The target was a helix-turn-helix domain-containing protein, with this sequence: MSKEGAAGVSKTRTSFYRRLYLAHLIATGTDTVVAIMAATGMPRRTAQDTLSALAELDLLCEFEQTPGARHQQGHYRISDWGPINPAWVAAHIDQIRQTLGYP

The starting binder was a 126-residue nanobody, numbered sequentially along its chain rather than by an antibody scheme: EVQLQASGGGLVQAGGSLRLSCAASGRTVDDYQNAWFRQAPGKEREFVTAITRGRRHPSYTDSVKGRFTISRDNAKNTVYLEMNSLKPEDTAVYYCATKEDRLLVISRIISEYDYWGQGTQVTVSS

Backbone model:
Amino acid sequence: MSKEGAAGVSKTRTSFYRRLYLAHLIATGTDTVVAIMAATGMPRRTAQDTLSALAELDLLCEFEQTPGARHQQGHYRISDWGPINPAWVAAHIDQIRQTLGYP
Amino acid sequence: EVQLQASGGGLVQAGGSLRLSCAASGRTVDDYQNAWFRQAPGKEREFVTAITRGRRHPSYTDSVKGRFTISRDNAKNTVYLEMNSLKPEDTAVYYCATKEDRLLVISRIISEYDYWGQGTQVTVSS
């Protein structure tokens, strides 16, 4: 069942692109829920649901202590991209961002 | 509420093997992220391994990769740590722990884990 998102883009494509974009943000330094929300405007729940969905792509994400941080504050890291080519994602990141409607 | 009971520690010669068990009561181990941490004398407790709920993607600290294996037995509601090729630097008190696993993201941070077993001592002699 195809679900359409903004401007005729299917829900399947939008969901897939969101997961790729989130993984890219994490890998390039936007690696906390608050930072992801600030960069994309997505609600907290959407950020958390997208994080949980990375495992469906065999993307491995870990939560670890931020170097030098007090109170054991943490950040996300992509520990294994699985079948996803991060160079392809980076090369197409503007197309992915525009498809999702993010700033 | 979850209660955890760790067991299986002991004295073993270098190169040997042990299997640790962490029996849970209350909710099933498959609903949680399950982890093992260890604390050597004079050191802080450190992450050893964890596995997300539903038996997906385990993670290991670098010093134990290829030697240790985390697993679950849902019928016995028990988490295991199989330790092979043991080294004297593996000597520590081993703790099992669980946390809610909403995100399917392994946490290596001690304060993220809500429930802890009492430790079991592993001593590896040279």

The site centred on a target strand running from Leu60 to Gln65, beside a helix bearing Gln48 and Ala55. The nanobody's CDR3 lay along the strand, forming backbone hydrogen bonds with the target's Phe63 and packing around its ring, while CDR2 reached the target's Leu60 and Glu62. All structures and binding effects here were computed, not measured. Each round mutated the best design so far, called the parent.

Round 1 made V105L in CDR3, where the valine nestled against the target's Cys61, Glu62, Phe63 and Tyr76. The binder bearing V105L was predicted to hold the target far less well than the parent. It could not be placed reliably, so its contacts were unknown. Leucine reaches farther than valine and branches differently, and it may have overfilled a snug space.

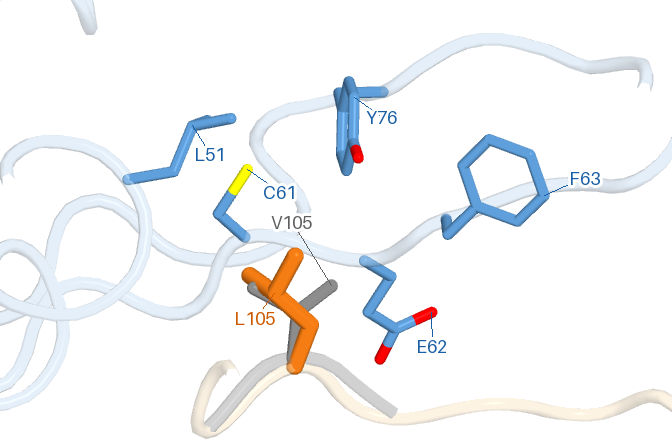
V105L, with the old side chain in gray, the new one in orange, and target residues Leu51, Cys61, Glu62, Phe63 and Tyr76 in blue. Here and below, any dashes link polar atoms that lie close in one sampled model; the text follows the consensus of the predictions, so the two can differ.

Round 2 tried S107N, changing a CDR3 serine that rested on the target's Phe63. In the prediction, this variant outperformed the parent and took its place. Asn107 still lay against Phe63, while the binder's His57 and Glu112 lost their packing with the target's Leu60 and Phe63, respectively. The larger amide may have covered the ring better, but the contacts alone did not explain the gain.

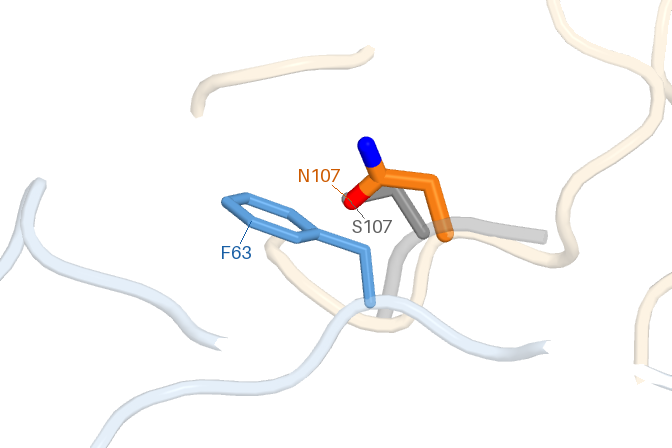
S107N beside the target's Phe63.

Round 3 introduced I109K at a CDR3 isoleucine lying across the target's Phe63, Glu64 and Gln65. The mutation left the nanobody a far weaker predicted binder. No trustworthy complex emerged. Although lysine might seem a natural partner for Glu64, any attraction apparently failed to make up for losing a branched hydrophobic group beside Phe63.

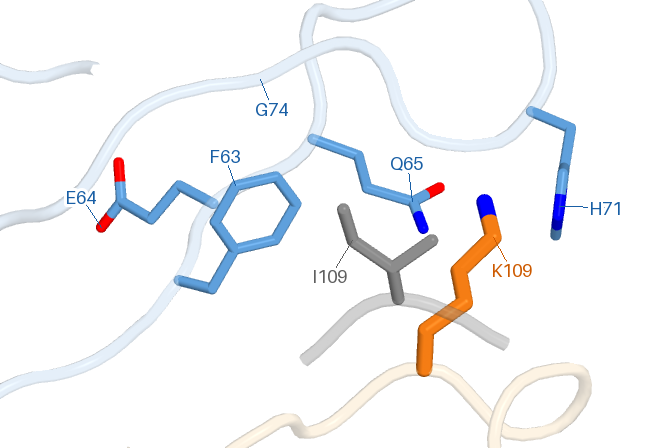
I109K with the target's Phe63, Glu64, Gln65, His71 and Gly74.

Round 4 made R108Y in CDR3. The arginine formed a salt bridge with the target's Glu62, shared a backbone hydrogen bond with Phe63 and touched Glu64, but also sat near the like charge of the target's Arg77. Introduced into the parent, R108Y produced a large loss in computed binding. The variant's position on the target was uncertain. The salt bridge was probably worth more than any relief from repulsion.

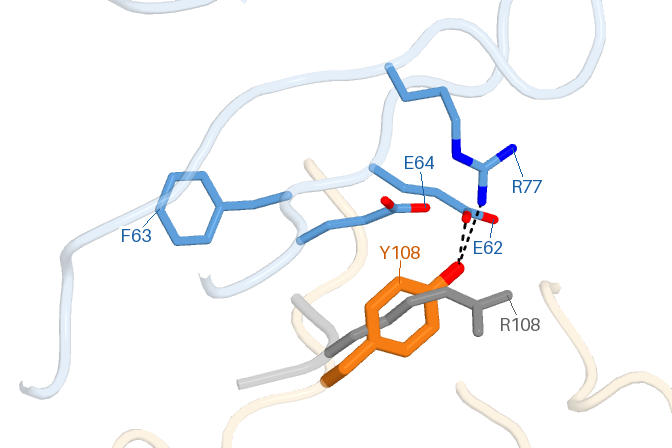
R108Y with the target's Glu62, Phe63, Glu64 and Arg77.

Round 5 moved to CDR2 with T52L, at a threonine that had no lasting contact with the target. With T52L in place, the predicted verdict was improvement, and the mutation joined S107N in the parent. Leu52 just grazed the target's Leu60. A longer, nonpolar side chain plausibly extended the hydrophobic edge of the interface.

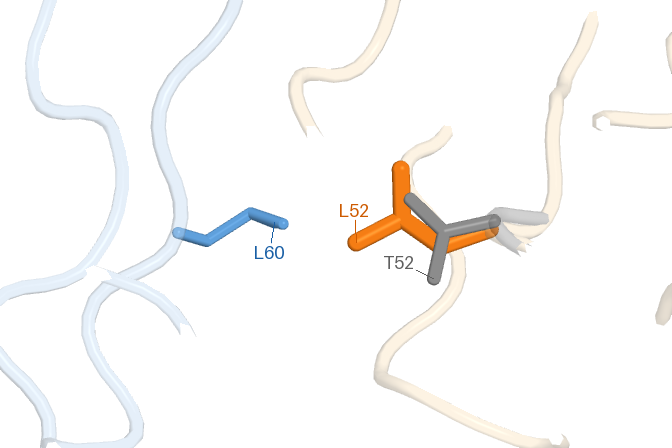
T52L near the target's Leu60.

Round 6 combined L103A and I109V in CDR3. Leu103 had leaned on the target's Gln48, and Ile109 on its Phe63 and Glu64. The binder carrying both was expected to bind less well than the parent. Ala103 gave up Gln48 and made a backbone hydrogen bond to the target's Ser52, while Val109 kept the same partners. Both mutations trimmed hydrophobic surface, a likely cost, but neither could be blamed alone.

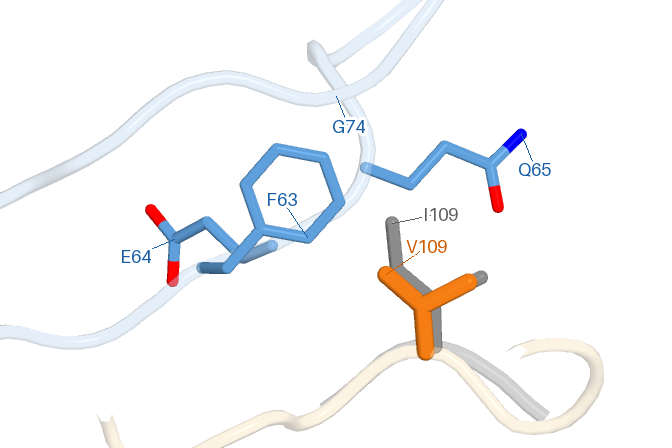
I109V with the target's Phe63, Glu64, Gln65 and Gly74.

Round 7 tried E100D, shortening a CDR3 glutamate that did not consistently touch the target. The variant roughly matched the parent in predicted binding and was not kept. Asp100 found no steady partner either, so keeping the charge at a position outside the contact surface presumably changed little.

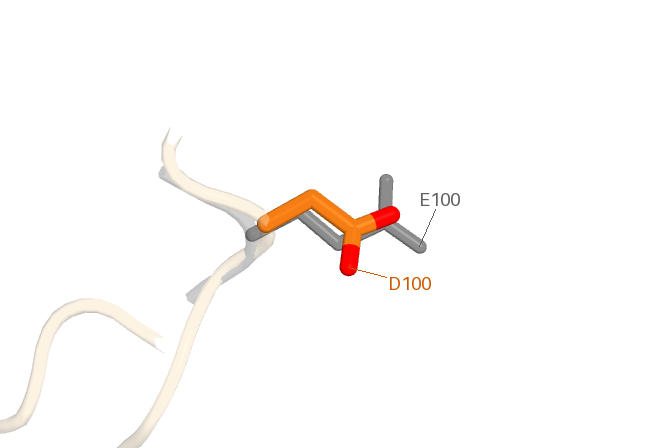
E100D, with no target residue near enough to draw.

Round 8 made L103I, changing the branching of the CDR3 leucine that lay against the target's Gln48. This left the nanobody about as good a binder as before, by prediction, and the parent stayed. Ile103 touched both Gln48 and the target's Leu51. The binder's Leu104 traded the target's Ala55 for packing and a backbone hydrogen bond with Ser52, while its Val105 lost touch with the target's Glu62 and Phe63. Gains on the helix seemed to offset losses on the strand.

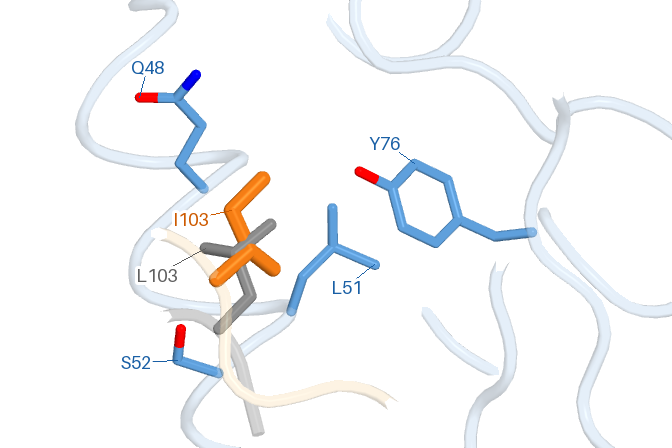
L103I with the target's Gln48, Leu51, Ser52 and Tyr76.

Round 9 introduced L52N at the CDR2 leucine that brushed the target's Leu60. Placed in the parent, it produced a steep drop in modelled binding. Asn52 made no persistent contact with the target. Leucine had now beaten both threonine and asparagine, suggesting a preference for a nonpolar side chain, although so light a contact hardly explained the size of the loss.

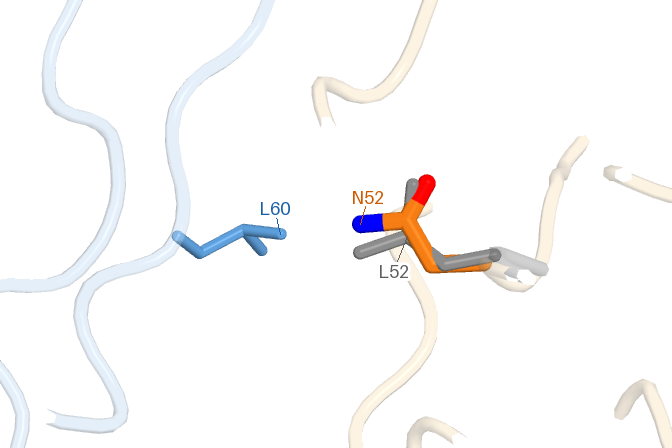
L52N near the target's Leu60.

Round 10 tried L103F, putting an aromatic ring where the CDR3 leucine met the target's Gln48. The computed verdict for binding was impairment. Phe103 still touched Gln48 but gained no other partner. The flat, bulky ring perhaps suited the helix surface less well than leucine or isoleucine did.

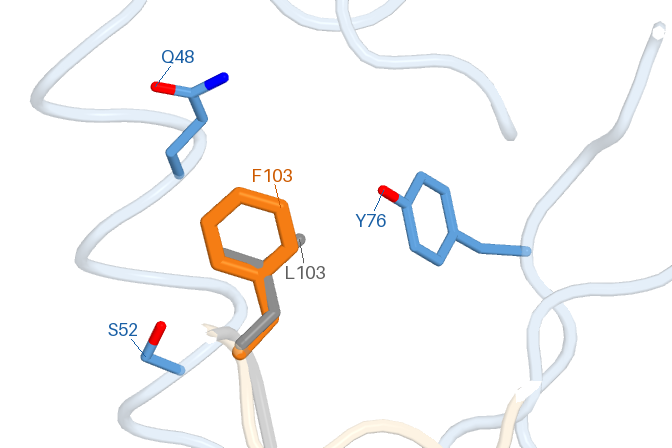
L103F with the target's Gln48, Ser52 and Tyr76.

Round 11 made R108Y in a parent that now included T52L. The arginine still paired with the target's Glu62, bonded to the Phe63 backbone, touched Glu64 and lay near Arg77. The binder bearing tyrosine was predicted to attach far more weakly than the parent. Once again it had no dependable placement, consistent with a need for positive charge opposite Glu62.

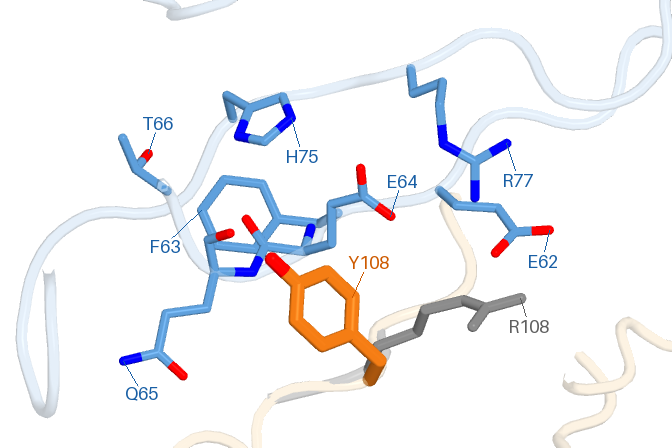
R108Y laid onto the earlier design's pose, with the target's Glu62, Phe63, Glu64, Gln65, Thr66, His75 and Arg77.

Round 12 introduced S59T in CDR2, where the serine hydrogen-bonded to the target's Glu62. The variant fell far short of the parent in predicted binding. Thr59 kept the hydrogen bond and even added packing against Glu62, so the contacts offered no clear explanation. Its extra methyl group may have crowded a glutamate that also served the binder's Arg108.

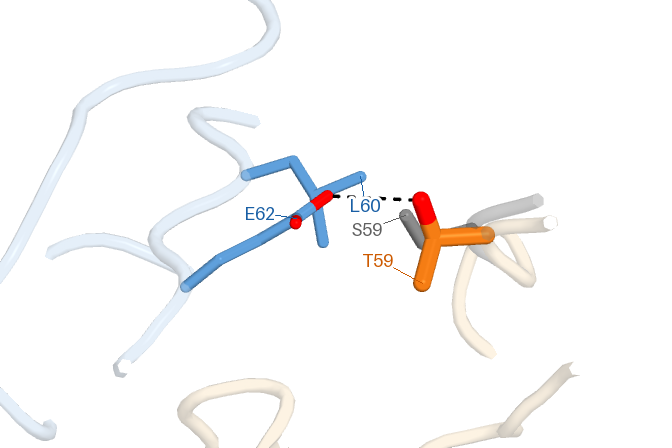
S59T with the target's Leu60 and Glu62.

Round 13 tried I109F, enlarging the CDR3 side chain that rested on the target's Phe63 and Glu64. The mutation left a much weaker binder in the model. Phe109 kept Phe63 but lost Glu64, reaching instead to the target's His71, Gln72 and Gln73. The ring probably could not sit where isoleucine had, and its new, largely polar neighbours were poor compensation.

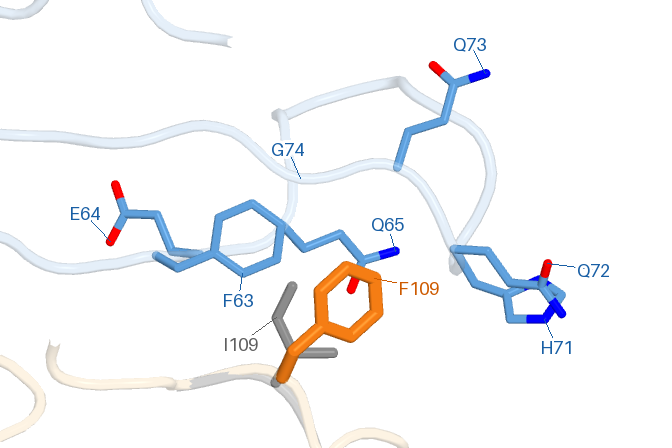
I109F with the target's Phe63, Glu64, Gln65, His71, Gln72, Gln73 and Gly74.

Round 14 made S111T in CDR3. This serine had hydrogen-bonded to the target's Gln72 in the starting design but had no stable contact in the current parent. The mutation produced essentially no net change in expected binding and was not carried forward. Thr111 also lacked a steady partner, suggesting a peripheral position with room for a methyl group.

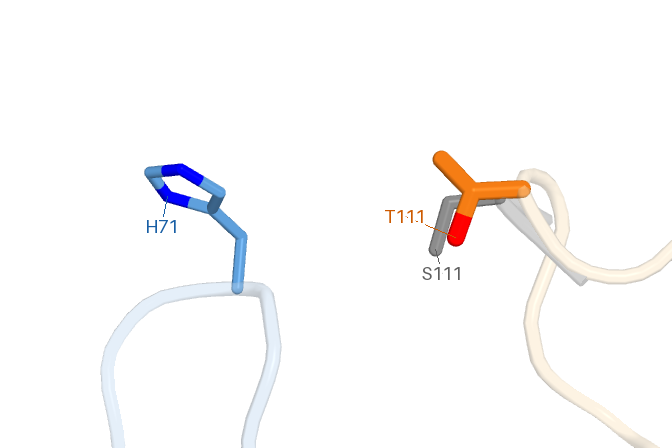
S111T near the target's His71.

Round 15 introduced S59F at the CDR2 serine bonded to the target's Glu62. With phenylalanine there, the predicted verdict was severe impairment. No convincing bound arrangement was found. The ring removed the hydroxyl and added bulk, and since threonine had also fared badly, small size seemed to matter at this position.

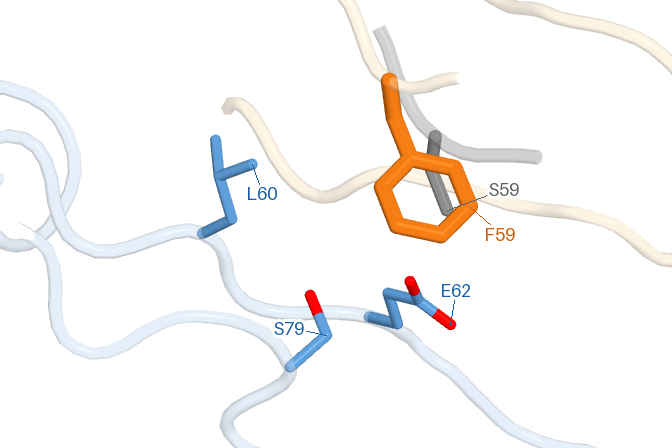
S59F with the target's Leu60, Glu62 and Ser79.

Round 16 tried I109A, shortening the CDR3 isoleucine that spanned the target's Phe63 and Glu64. The binder bearing alanine was computed to grip the target far less well than the parent. Ala109 reached only Phe63. Taken with lysine and phenylalanine, this pointed to a need for a medium-sized aliphatic side chain.

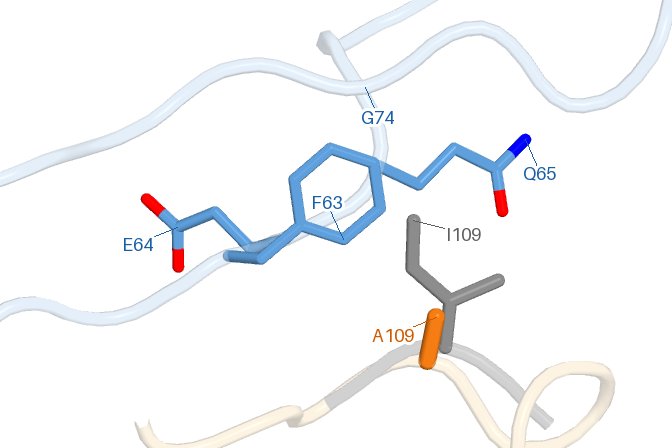
I109A with the target's Phe63, Glu64, Gln65 and Gly74.

Round 17 paired P58T in CDR2 with I110A in CDR3. Pro58 only skimmed the target's Leu60, and Ile110 had no regular target contact. The pair outperformed the parent in predicted binding, and both mutations were kept. Thr58 and Ala110 engaged the target no more than their predecessors had. However, the binder's His57 gained a hydrogen bond to the target's Asp58, and its Leu104 gained packing and a backbone hydrogen bond with the target's Ser52. The loops may have settled differently, though neither mutation could be credited alone.

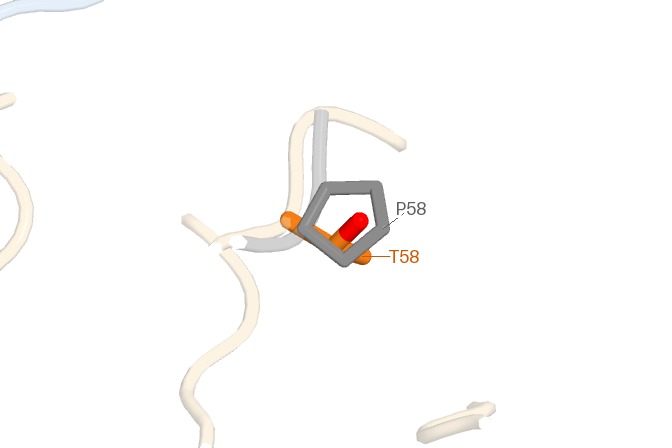
P58T, with no target residue close enough to be shown.

Round 18 made I106Y in CDR3. The isoleucine lay against the target's Leu60 and Glu62, and its backbone hydrogen-bonded to those of Cys61 and Phe63. Introduced into the parent, I106Y produced a large loss in predicted binding. Tyr106 retained all these contacts, and the binder's His57 even regained packing with Leu60, so the contacts did not account for the result. Fitting a large polar ring there may have strained the interface.

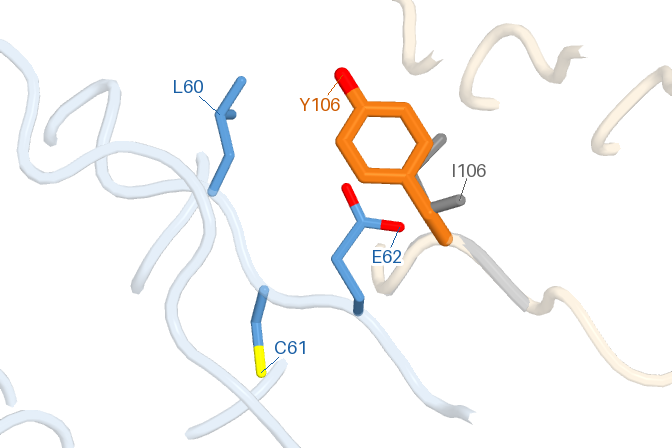
I106Y with the target's Leu60, Cys61 and Glu62.

The best design overall came from round 17 and carried T52L, P58T, S107N and I110A. It was predicted to bind far better than the starting nanobody, and its interface was modelled with confidence.

Its sequence was: EVQLQASGGGLVQAGGSLRLSCAASGRTVDDYQNAWFRQAPGKEREFVTAILRGRRHTSYTDSVKGRFTISRDNAKNTVYLEMNSLKPEDTAVYYCATKEDRLLVINRIASEYDYWGQGTQVTVSS

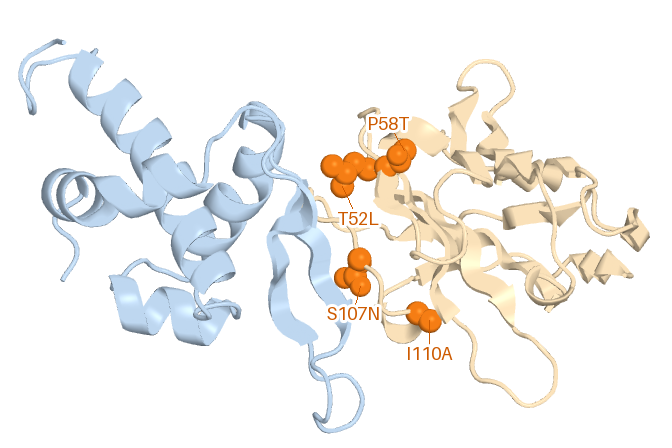
The whole final complex, with the target in pale blue, the binder in pale orange and the side chains that differ from the start as orange spheres.

The predictions favored a binder whose CDR3 paired backbone to backbone with the target's Cys61 and Phe63, through Ile106 and Arg108. Along that strand they preferred compact, branched hydrophobic side chains at binder positions 105, 106 and 109, and asparagine over serine at 107, against Phe63. The target's Glu62 was best served by a salt bridge from the binder's Arg108 and a hydrogen bond from its small Ser59.

Around this core, they favored leucine at binder position 52, facing the target's Leu60, and leucine or isoleucine at 103, facing Gln48. The binder's Thr58 and Ala110 were favored as a pair, while positions 100 and 111 tolerated conservative changes. The predictions argued against added bulk at 59, 103, 105 or 106, a polar residue at 52, and tyrosine in place of the charge at 108. At 109 they disfavored lysine, phenylalanine and alanine alike, which suggested that a close fit to the strand counted for more than reaching additional target residues.